A binder at this site faces a mixed chemical problem: covering aromatic and aliphatic side chains on helices and strands while accommodating the polar and charged groups among them. The target is a CoA-binding protein from Ignavibacterium sp., possibly a single domain of it, and the binder is a nanobody.

Target sequence: MNSKISIDSFLSKKNIAVVEVSSKGKGFGTAVFSHLKKNEFNVFGVNINGGIYENEKLYKSLTLMPEKIDAVVTVVPSVETEKVITEANELRIKDIWMQ

Starting nanobody: QVQLVESGGGLVQAGGSLRLSCAASGFTSSNAIFGWYRQAPGKEREFVAAIPSTDPAGYYADSVKGRFTISRDNAKNTVYLQMNSLKPEDTAVYYCAVLIFSFSGGLIIEQYWGQGTQVTVSS

Predicted starting complex, target first:
């Protein structure tokens, strides 16, 4: 299954949440988080247990993040990911990329 | 058109090794993350390993860390999964995937999957 999402125009100001990011540097979501961070996007990681990865706080939910989230990127289906997608829909976040 | 072609699957005894290959074409690898996923019968597809095109280090699921190694050859646009100390629980169809990032004027993320290669580990 192939998919594509475009998060458009002047995106240096867009806040992106990545689900999920491991405090221990594991998982595909952590790779995506690192990659986007290195390319200077404003990214925030979700981990249901919180924690820290590479000096960045990880958040248990989207509503706990310090900024309004414009887009959500998920790379692995899971029960935890479904909870975050439900939250994103309740917050009316329009740009949700799901693997 | 992006294509991913896996090879190297097969039948192996527990404790053995296999090396999977995923040859990619139709894009440049400068802003990509390659990954391996697997799916056993009756189970959800699960993450195995990932490696960004620009990072020598791989990312792994807990269940395979220390036994599996992801690597890439950027000149061949190919990613590998070396699977050692195989267990019957590793039996699954293994899929190569790539996330391709484009940063011009925004963020575009594209994901492509291979067709999969069967790995069967007998006890």
């Amino acid at each position: 299954m192939n998919s594509k999402i475009s998060i458009d125009s002047f995106l240096s100001k867009k806040n992106i949440a990545v689900v999920e990011v491991s405090s221990k540097g594991k998982g595909f979501g952590t790779a995506v988080f690192s990659h986007l961070k290195k390319n200077e996007f404003n990214v925030f990681g979700v981990n249901i247990n919180g924690g820290i990865y590479e000096n960045e706080k990880l958040y248990k939910s989207l509503t706990l993040m310090p900024e309004k989230i414009d887009a959500v990127v998920t790379v692995v289906p899971s029960v935890e990911t479904e909870k975050v997608i439900t939250e994103a829909n309740e917050l009316r976040i329009k740009d949700i990329w799901m693997q | 058109q992006v294509q991913l072609v896996e090879s190297g699957g097969g039948l192996v005894q527990a404790g053995g090794s296999l090396r999977l290959s995923c040859a990619a074409s139709g894009f440049t690898s400068s802003n990509a993350i390659f990954g391996w996923y697997r799916q056993a019968p009756g189970k959800e597809r699960e993450f195995v390993a990932a490696i960004p095109s620009t990072d020598p280090a791989g990312y792994y699921a807990d269940s395979v860390k220390g036994r599996f190694t992801i690597s890439r050859d950027n000149a061949k646009n190919t990613v590998y999964l070396q699977m050692n100390s195989l267990k019957p629980e590793d039996t699954a169809v293994y899929y190569c995937a790539v996330l391709i990032f484009s940063f011009s004027g925004g963020l575009i993320i594209e994901q492509y999957w291979g067709q999969g290669t069967q790995v069967t580990v007998s006890s």

All structures here are generated by a model, and all binding effects are predicted from them, not measured. Residues are numbered sequentially along each chain, not by an antibody scheme. Every swap is made in the binder and compared with the current lead, initially the starting nanobody.

## Design 1: three loops

Problem: Binder Gly35 (CDR1) grazes the target's Phe28, and Tyr59 (CDR2) rests on its Thr30 and Ala31. Ile109 (CDR3) pairs backbones with target Ile5 and packs against Ile5, Val73 and Trp97. What does G35T+Y59N+I109L do?

Solution: It is a far poorer predicted binder. The model finds no convincing pose, so there are no contacts to single out a culprit.

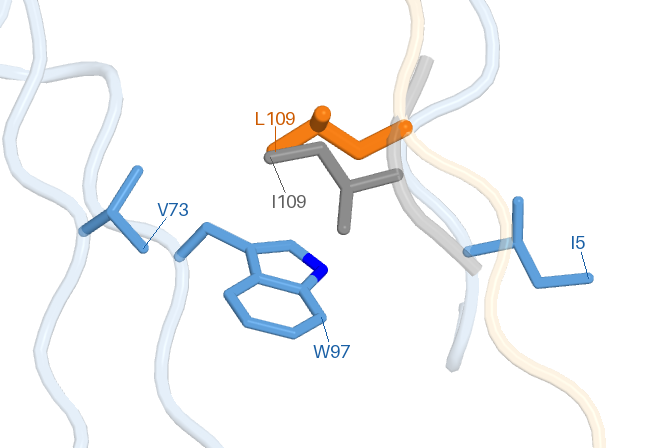
I109L beside target Ile5, Val73 and Trp97, with the old side chain gray, the new one orange and the target's residues blue. Here and below, any dashes link polar atoms that lie close in one sampled model; the discussion ignores those that don't recur across predictions.

## Design 2: position 112

Problem: Binder Tyr112, in CDR3, lies against the target's Asn2. How does Y112G fare?

Solution: Predicted binding is about unchanged, and the lead stays. Glycine only brushes Asn2, binder Val2 gains a backbone hydrogen bond to it, and Ile109 loses target Val73. The ring seems dispensable.

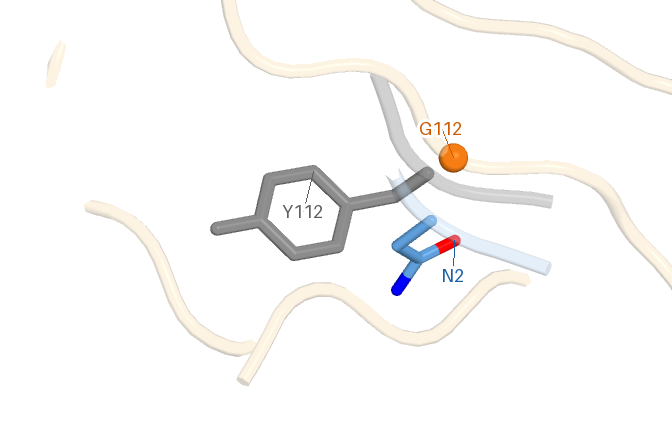
Y112G beside target Asn2.

## Design 3: positions 99 and 109

Problem: Binder Leu99 (CDR3) touches the target's Phe28 and Trp97, and Ile109 shares Trp97. What follows from L99W+I109D?

Solution: The design is much less likely to bind, by the model, and has no reliable pose. Tryptophan may crowd the site, or aspartate may be costly to bury among nonpolar groups.

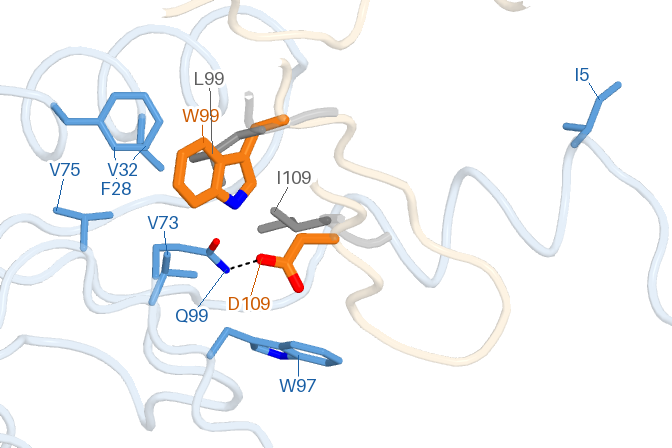
L99W+I109D among target residues including Ile5, Phe28, Val73 and Trp97.

## Design 4: positions 101 and 109

Problem: Binder Phe101 (CDR3) sits on the target's Val32, His35 and Leu36, and Ile109 on its Ile5, Val73 and Trp97. What about F101W+I109R?

Solution: The predicted effect is strongly negative, with no dependable pose. The larger ring and the charge are both plausible causes.

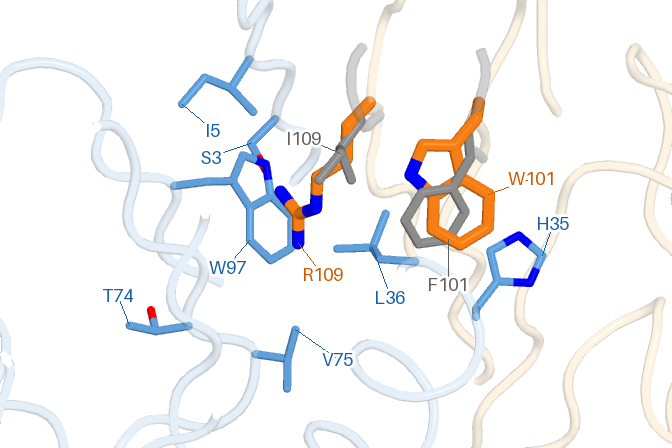
F101W+I109R laid onto the earlier pose, near target Ile5, His35, Leu36 and Trp97.

## Design 5: positions 107 and 112

Problem: Binder Leu107 (CDR3) pairs backbones with target Ile7 and packs against Ile7, Leu36 and Phe41, while Tyr112 meets target Asn2. How does L107A+Y112I compare?

Solution: It is a poorer predicted binder, and its placement is uncertain. Since position 112 tolerates glycine, shortening Leu107 is the likelier cause, though it is not tested alone.

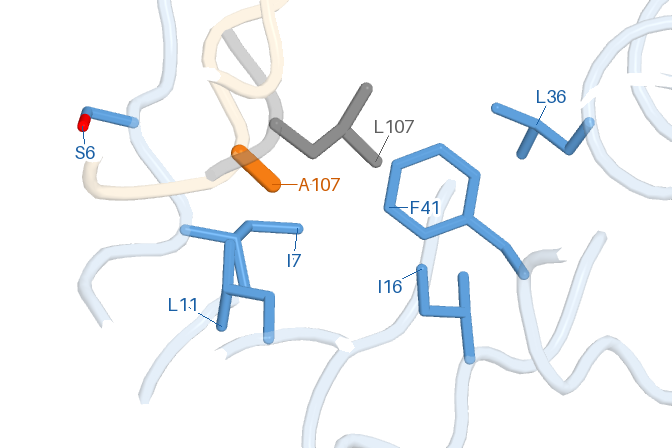
L107A laid onto the earlier pose, near target Ile7, Leu36 and Phe41.

## Design 6: position 111

Problem: Binder Gln111 (CDR3) pairs backbones with the target's Ser3 and leans on its Trp97 and Gln99. What does Q111M do?

Solution: The swap is predicted to boost binding, and this design becomes the current lead. Methionine contacts target Phe28, Val75, Val76 and Gln99, and binder Trp113 gains Val76. Some contacts lapse, including the Ser3 pairing and binder Leu99's with Trp97. A flexible nonpolar chain probably suits this greasy patch better than an amide.

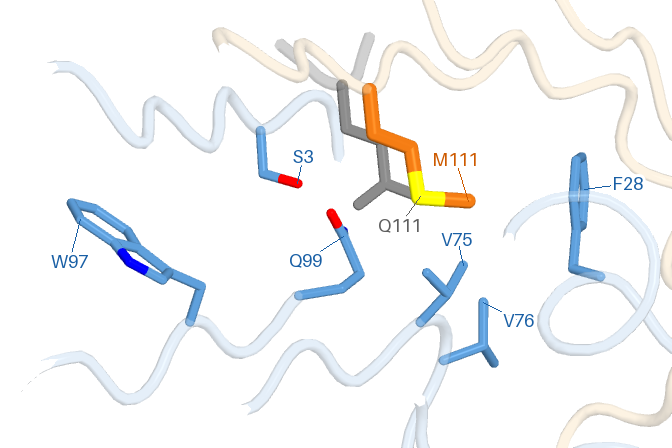
Q111M near target Phe28, Val75, Val76, Trp97 and Gln99.

## Design 7: CDR1 and CDR3

Problem: Binder Asn31 (CDR1) hydrogen-bonds to the target's His35. Gly35 grazes target Phe28, and Gly106 (CDR3) skims target Phe10 and Phe41. What comes of N31Y+G35M+G106K?

Solution: Predicted binding falls sharply, and the model cannot settle on a pose. Added bulk at either glycine or loss of the hydrogen bond could be responsible.

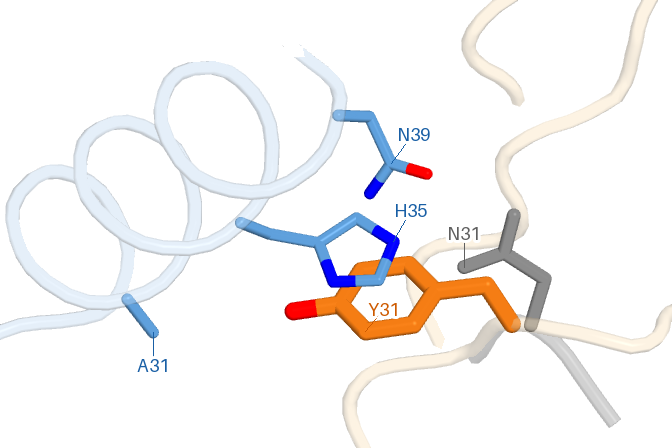
N31Y laid onto the earlier pose, near target Ala31, His35 and Asn39.

## Design 8: two arginines

Problem: In the current lead, binder Ile108 (CDR3) touches target Asp8, and Met111 covers target Phe28, Val75, Val76 and Gln99. How does I108R+M111R fare?

Solution: The predicted effect is negative. Arg108 finds no lasting partner, Arg111 keeps only Gln99, and binder Tyr37 and Trp113 both lose Val76. Lost nonpolar packing is a likely cause.

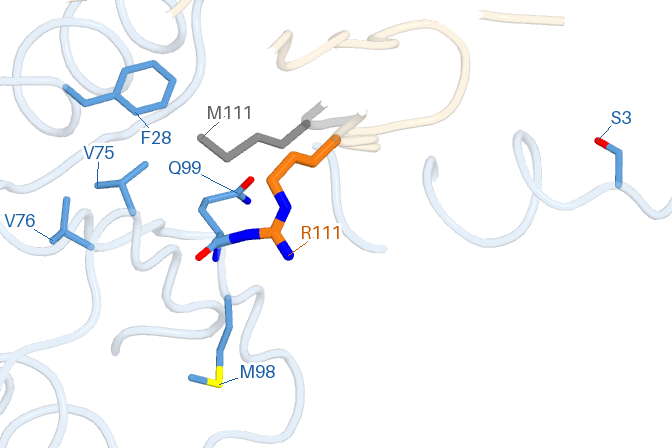
M111R near target Phe28, Val75, Val76 and Gln99.

## Design 9: positions 35 and 50

Problem: Binder Gly35 grazes the target's Phe28, and Ala50 (CDR2) packs against the same ring. What does G35I+A50T do?

Solution: It is a much poorer predicted binder, without a credible pose. Two branched side chains may leave too little room for Phe28.

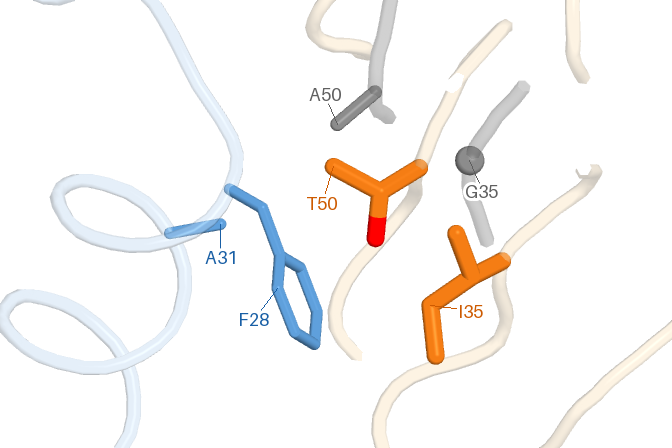
G35I+A50T beside target Phe28 and Ala31.

## Design 10: position 107

Problem: Binder Leu107 now rests on the target's Leu36 and Phe41. What is the effect of L107N?

Solution: The design is less likely to bind, by the model. Asparagine holds no steady contact, and binder Trp113 trades target Val76 for Gln99. The two side chains are similar in size, so nonpolar character appears to matter here.

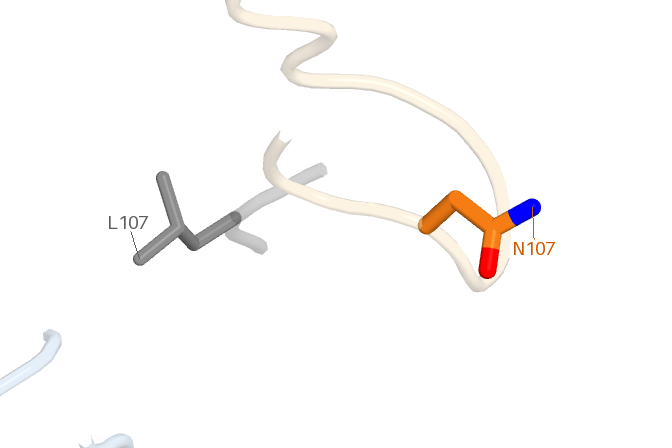
L107N with the old binder laid onto the new pose, and no target residue close enough to draw.

## Design 11: position 101

Problem: Binder Phe101 packs against the target's Val32, His35 and Leu36. How does F101Y, which adds a hydroxyl, compare?

Solution: This swap is predicted to diminish binding greatly, and no trustworthy pose emerges. The site may be too snug or too nonpolar for the hydroxyl. A tight fit would also agree with design 4, which carries tryptophan here.

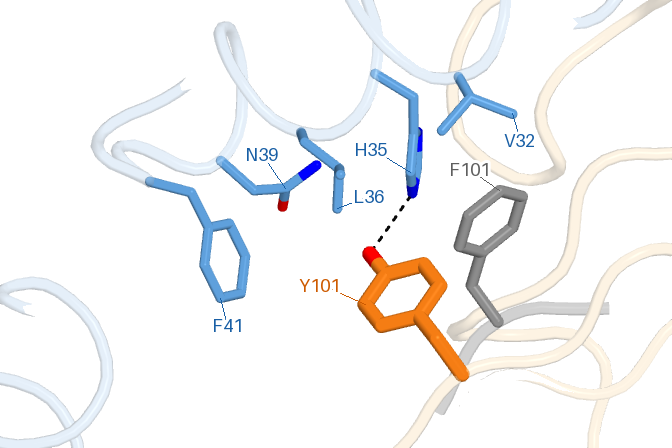
F101Y among target Val32, His35, Leu36, Asn39 and Phe41.

## Design 12: positions 52 and 99

Problem: Binder Pro52 (CDR2) has no steady partner, and Leu99 now touches target Phe28 and Val75. What does P52E+L99M do?

Solution: It is a better predicted binder and becomes the current lead. Glu52 hydrogen-bonds to target Ser34 and His35 and forms a salt bridge with Lys38. Met99 packs against target Phe28, Val32 and Trp97, and binder Ile109 and Met111 also gain contact with Trp97. Either the polar network or the nonpolar fit, or both, could explain the gain.

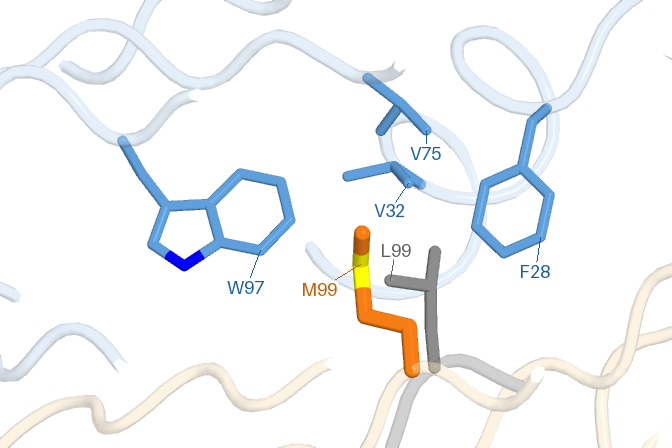
L99M among target Phe28, Val32, Val75 and Trp97.

## Design 13: position 59

Problem: Binder Tyr59 lies on the target's Thr30 and Ala31 and now hydrogen-bonds to its Ser34. What follows from Y59V?

Solution: The predicted effect is large and negative. Valine only brushes target Gly25, Gly27 and Ala31, and binder Glu52 loses its own bond to Ser34. Tyrosine seems to supply both reach and a polar tip.

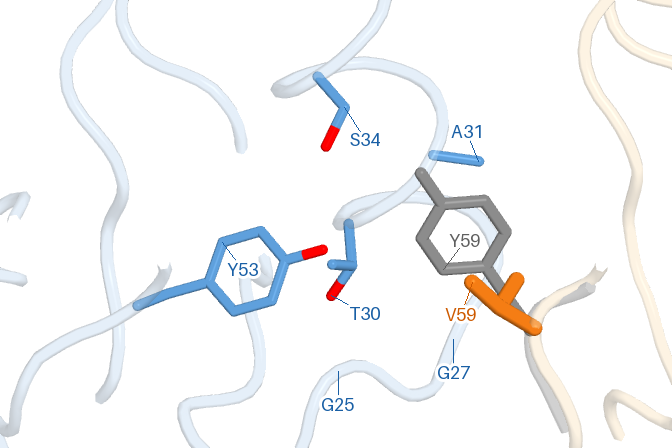
Y59V near target Gly27, Thr30, Ala31 and Ser34.

## Design 14: position 33

Problem: Binder Ile33 (CDR1) nestles among the target's Phe28, Ala31, Val32 and His35. How does I33P fare?

Solution: Binding becomes far less likely, by the model. Proline keeps Phe28 and His35 but loses Ala31 and Val32, and binder Glu52 loses hydrogen bonds to Ser34 and His35. Proline probably fills the space poorly and may distort the loop.

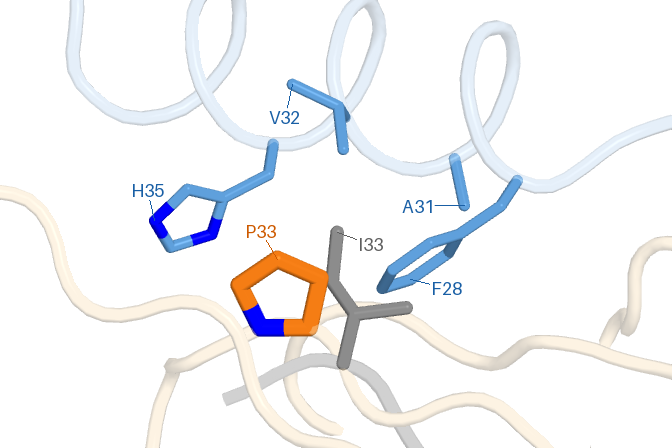
I33P beside target Phe28, Ala31, Val32 and His35.

## Design 15: along CDR3

Problem: Binder Phe103 touches target Asn39 and Phe41, and Leu107 touches target Leu11, Leu36 and Phe41. Ile109 packs on target Val73 and Trp97, with a backbone hydrogen bond to the latter. What about F103V+L107N+I109L?

Solution: The trio is predicted to diminish binding. The pose shifts: Val103 meets target Ile7, Asn107 skims Trp97, and Leu109 keeps only Val73. L107N is unfavorable alone, so the other swaps cannot be judged separately.

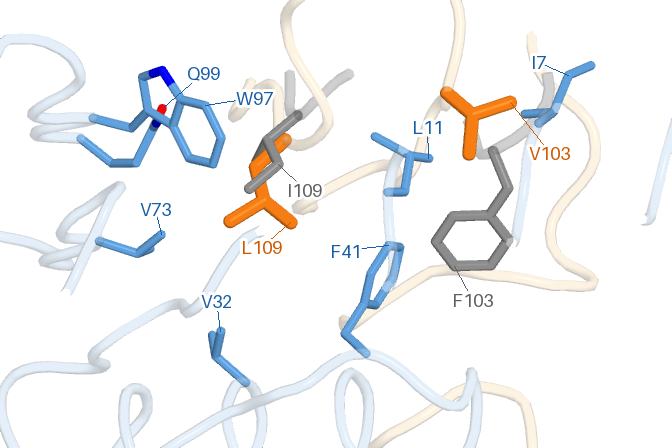
F103V+I109L near target Ile7, Phe41, Val73 and Trp97.

## Design 16: position 111 again

Problem: Binder Met111 now pairs backbones with target Ser3 and packs against Phe28, Val75, Trp97 and Gln99. What does M111R do alone?

Solution: It gives a far poorer predicted binder. Arginine keeps the Ser3 pairing and Trp97 but loses the rest. With designs 6 and 8, this suggests that the patch prefers a nonpolar side chain to a polar or charged one.

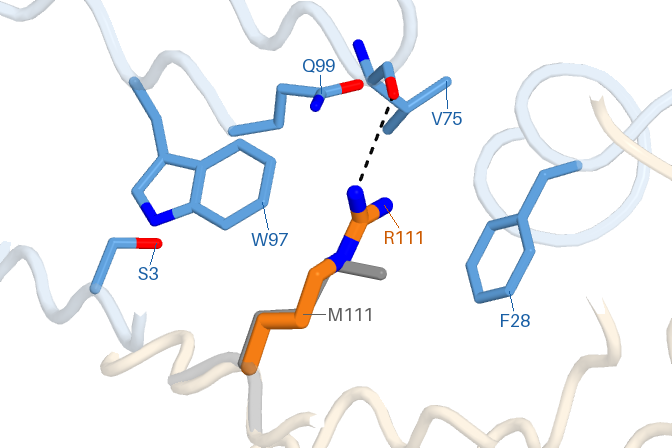
M111R near target Ser3, Phe28, Val75, Trp97 and Gln99.

## Design 17: positions 32, 57 and 100

Problem: Binder Ala32 (CDR1) grazes the target's His35, while Ala57 (CDR2) and Ile100 (CDR3) have no steady partners. How does A32Y+A57K+I100L compare?

Solution: The predicted effect is positive, making this the current lead. Lys57 hydrogen-bonds to target Tyr53 and forms a salt bridge with target Glu54. Tyr32 still only grazes His35, and Leu100 makes no lasting contact. The lysine is the most visible explanation, but no design isolates it.

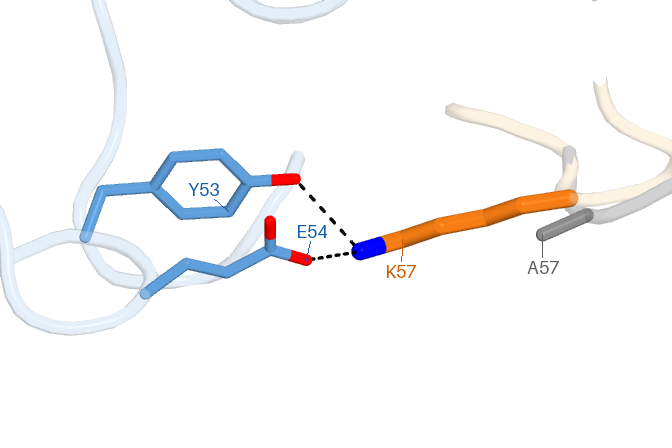
A57K beside target Tyr53 and Glu54.

## Design 18: positions 32, 35 and 99

Problem: Binder Tyr32 skims target His35, Gly35 skims target Phe28, and Met99 packs against target Phe28, Val32 and Trp97. What comes of Y32I+G35A+M99D?

Solution: The design is much less likely to bind, by the model. Ile32 still skims His35, and Ala35 packs on Phe28, which binder Tyr37 loses. Asp99 keeps Phe28 and hydrogen-bonds to target Gln99 but gives up Val32 and Trp97. Burying its charge may be costly, though crowding by alanine is also possible.

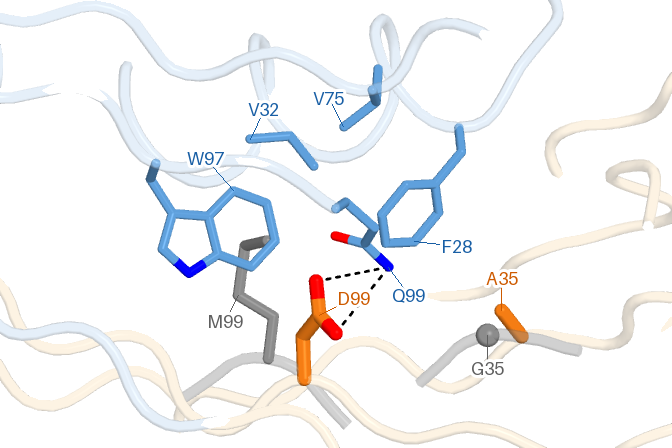
G35A+M99D near target Phe28, Val32, Trp97 and Gln99.

## Design 19: positions 110 and 112

Problem: Binder Glu110 (CDR3) rests against the target's Lys4, and Tyr112 now has no steady partner. What does E110T+Y112Q do?

Solution: Predicted binding stays about level, and the lead is kept. Thr110 only brushes target Trp97, and Gln112 makes no lasting contact. Neither original side chain appears essential.

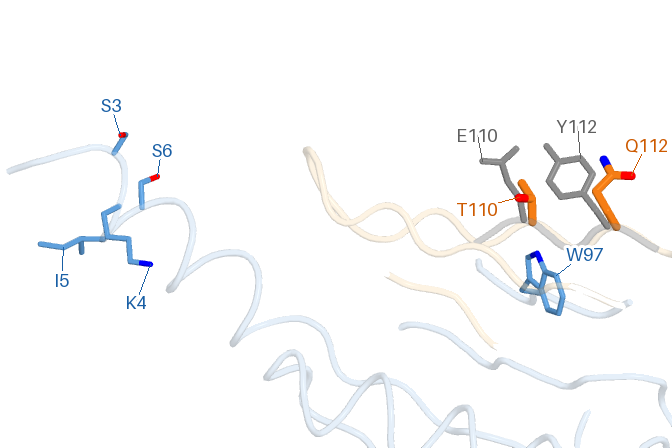
E110T+Y112Q near target Ser3, Lys4 and Trp97.

## What this target wants

Design 17 is the best overall, carrying Q111M, P52E+L99M and A32Y+A57K+I100L. It is a far better predicted binder than the start, with a confidently modelled interface.

Final nanobody: QVQLVESGGGLVQAGGSLRLSCAASGFTSSNYIFGWYRQAPGKEREFVAAIESTDPKGYYADSVKGRFTISRDNAKNTVYLQMNSLKPEDTAVYYCAVMLFSFSGGLIIEMYWGQGTQVTVSS

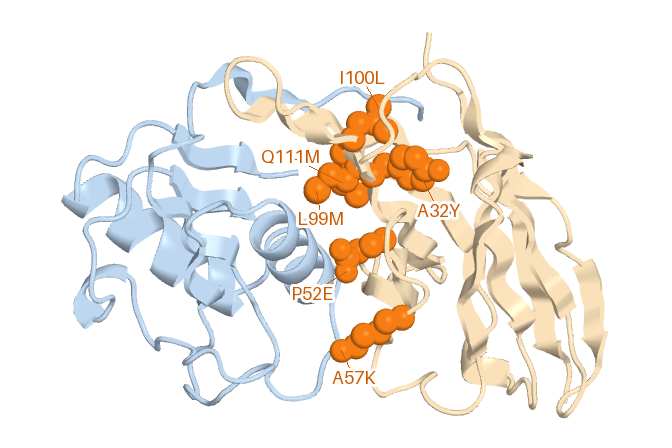
The whole final complex, with the target pale blue, the binder pale orange and the side chains that differ from the start as orange spheres.

The predictions favor nonpolar cover for the target's Phe28, Val32, Leu36, Phe41, Val75 and Trp97. Single swaps support isoleucine at binder position 33, phenylalanine at 101, leucine at 107 and methionine at 111. Binder Met99, Phe103 and Ile109 extend this surface, though they are tested only in combinations.

At the rim, the predictions favor matched polar groups: binder Tyr59 reaching target Ser34 and, on evidence from combined swaps, binder Glu52 facing target Ser34, His35 and Lys38, and binder Lys57 facing target Glu54. Binder positions 110 and 112 look tolerant.

The model disfavors proline at binder position 33, valine at 59, tyrosine at 101, asparagine at 107 and arginine at 111. Every design that enlarges binder Gly35 or puts a charge at 99 or 109 also fares badly, always alongside other swaps. The safer course, by these predictions, is to leave room for the target's Phe28 and keep charges at the rim, beside complementary partners.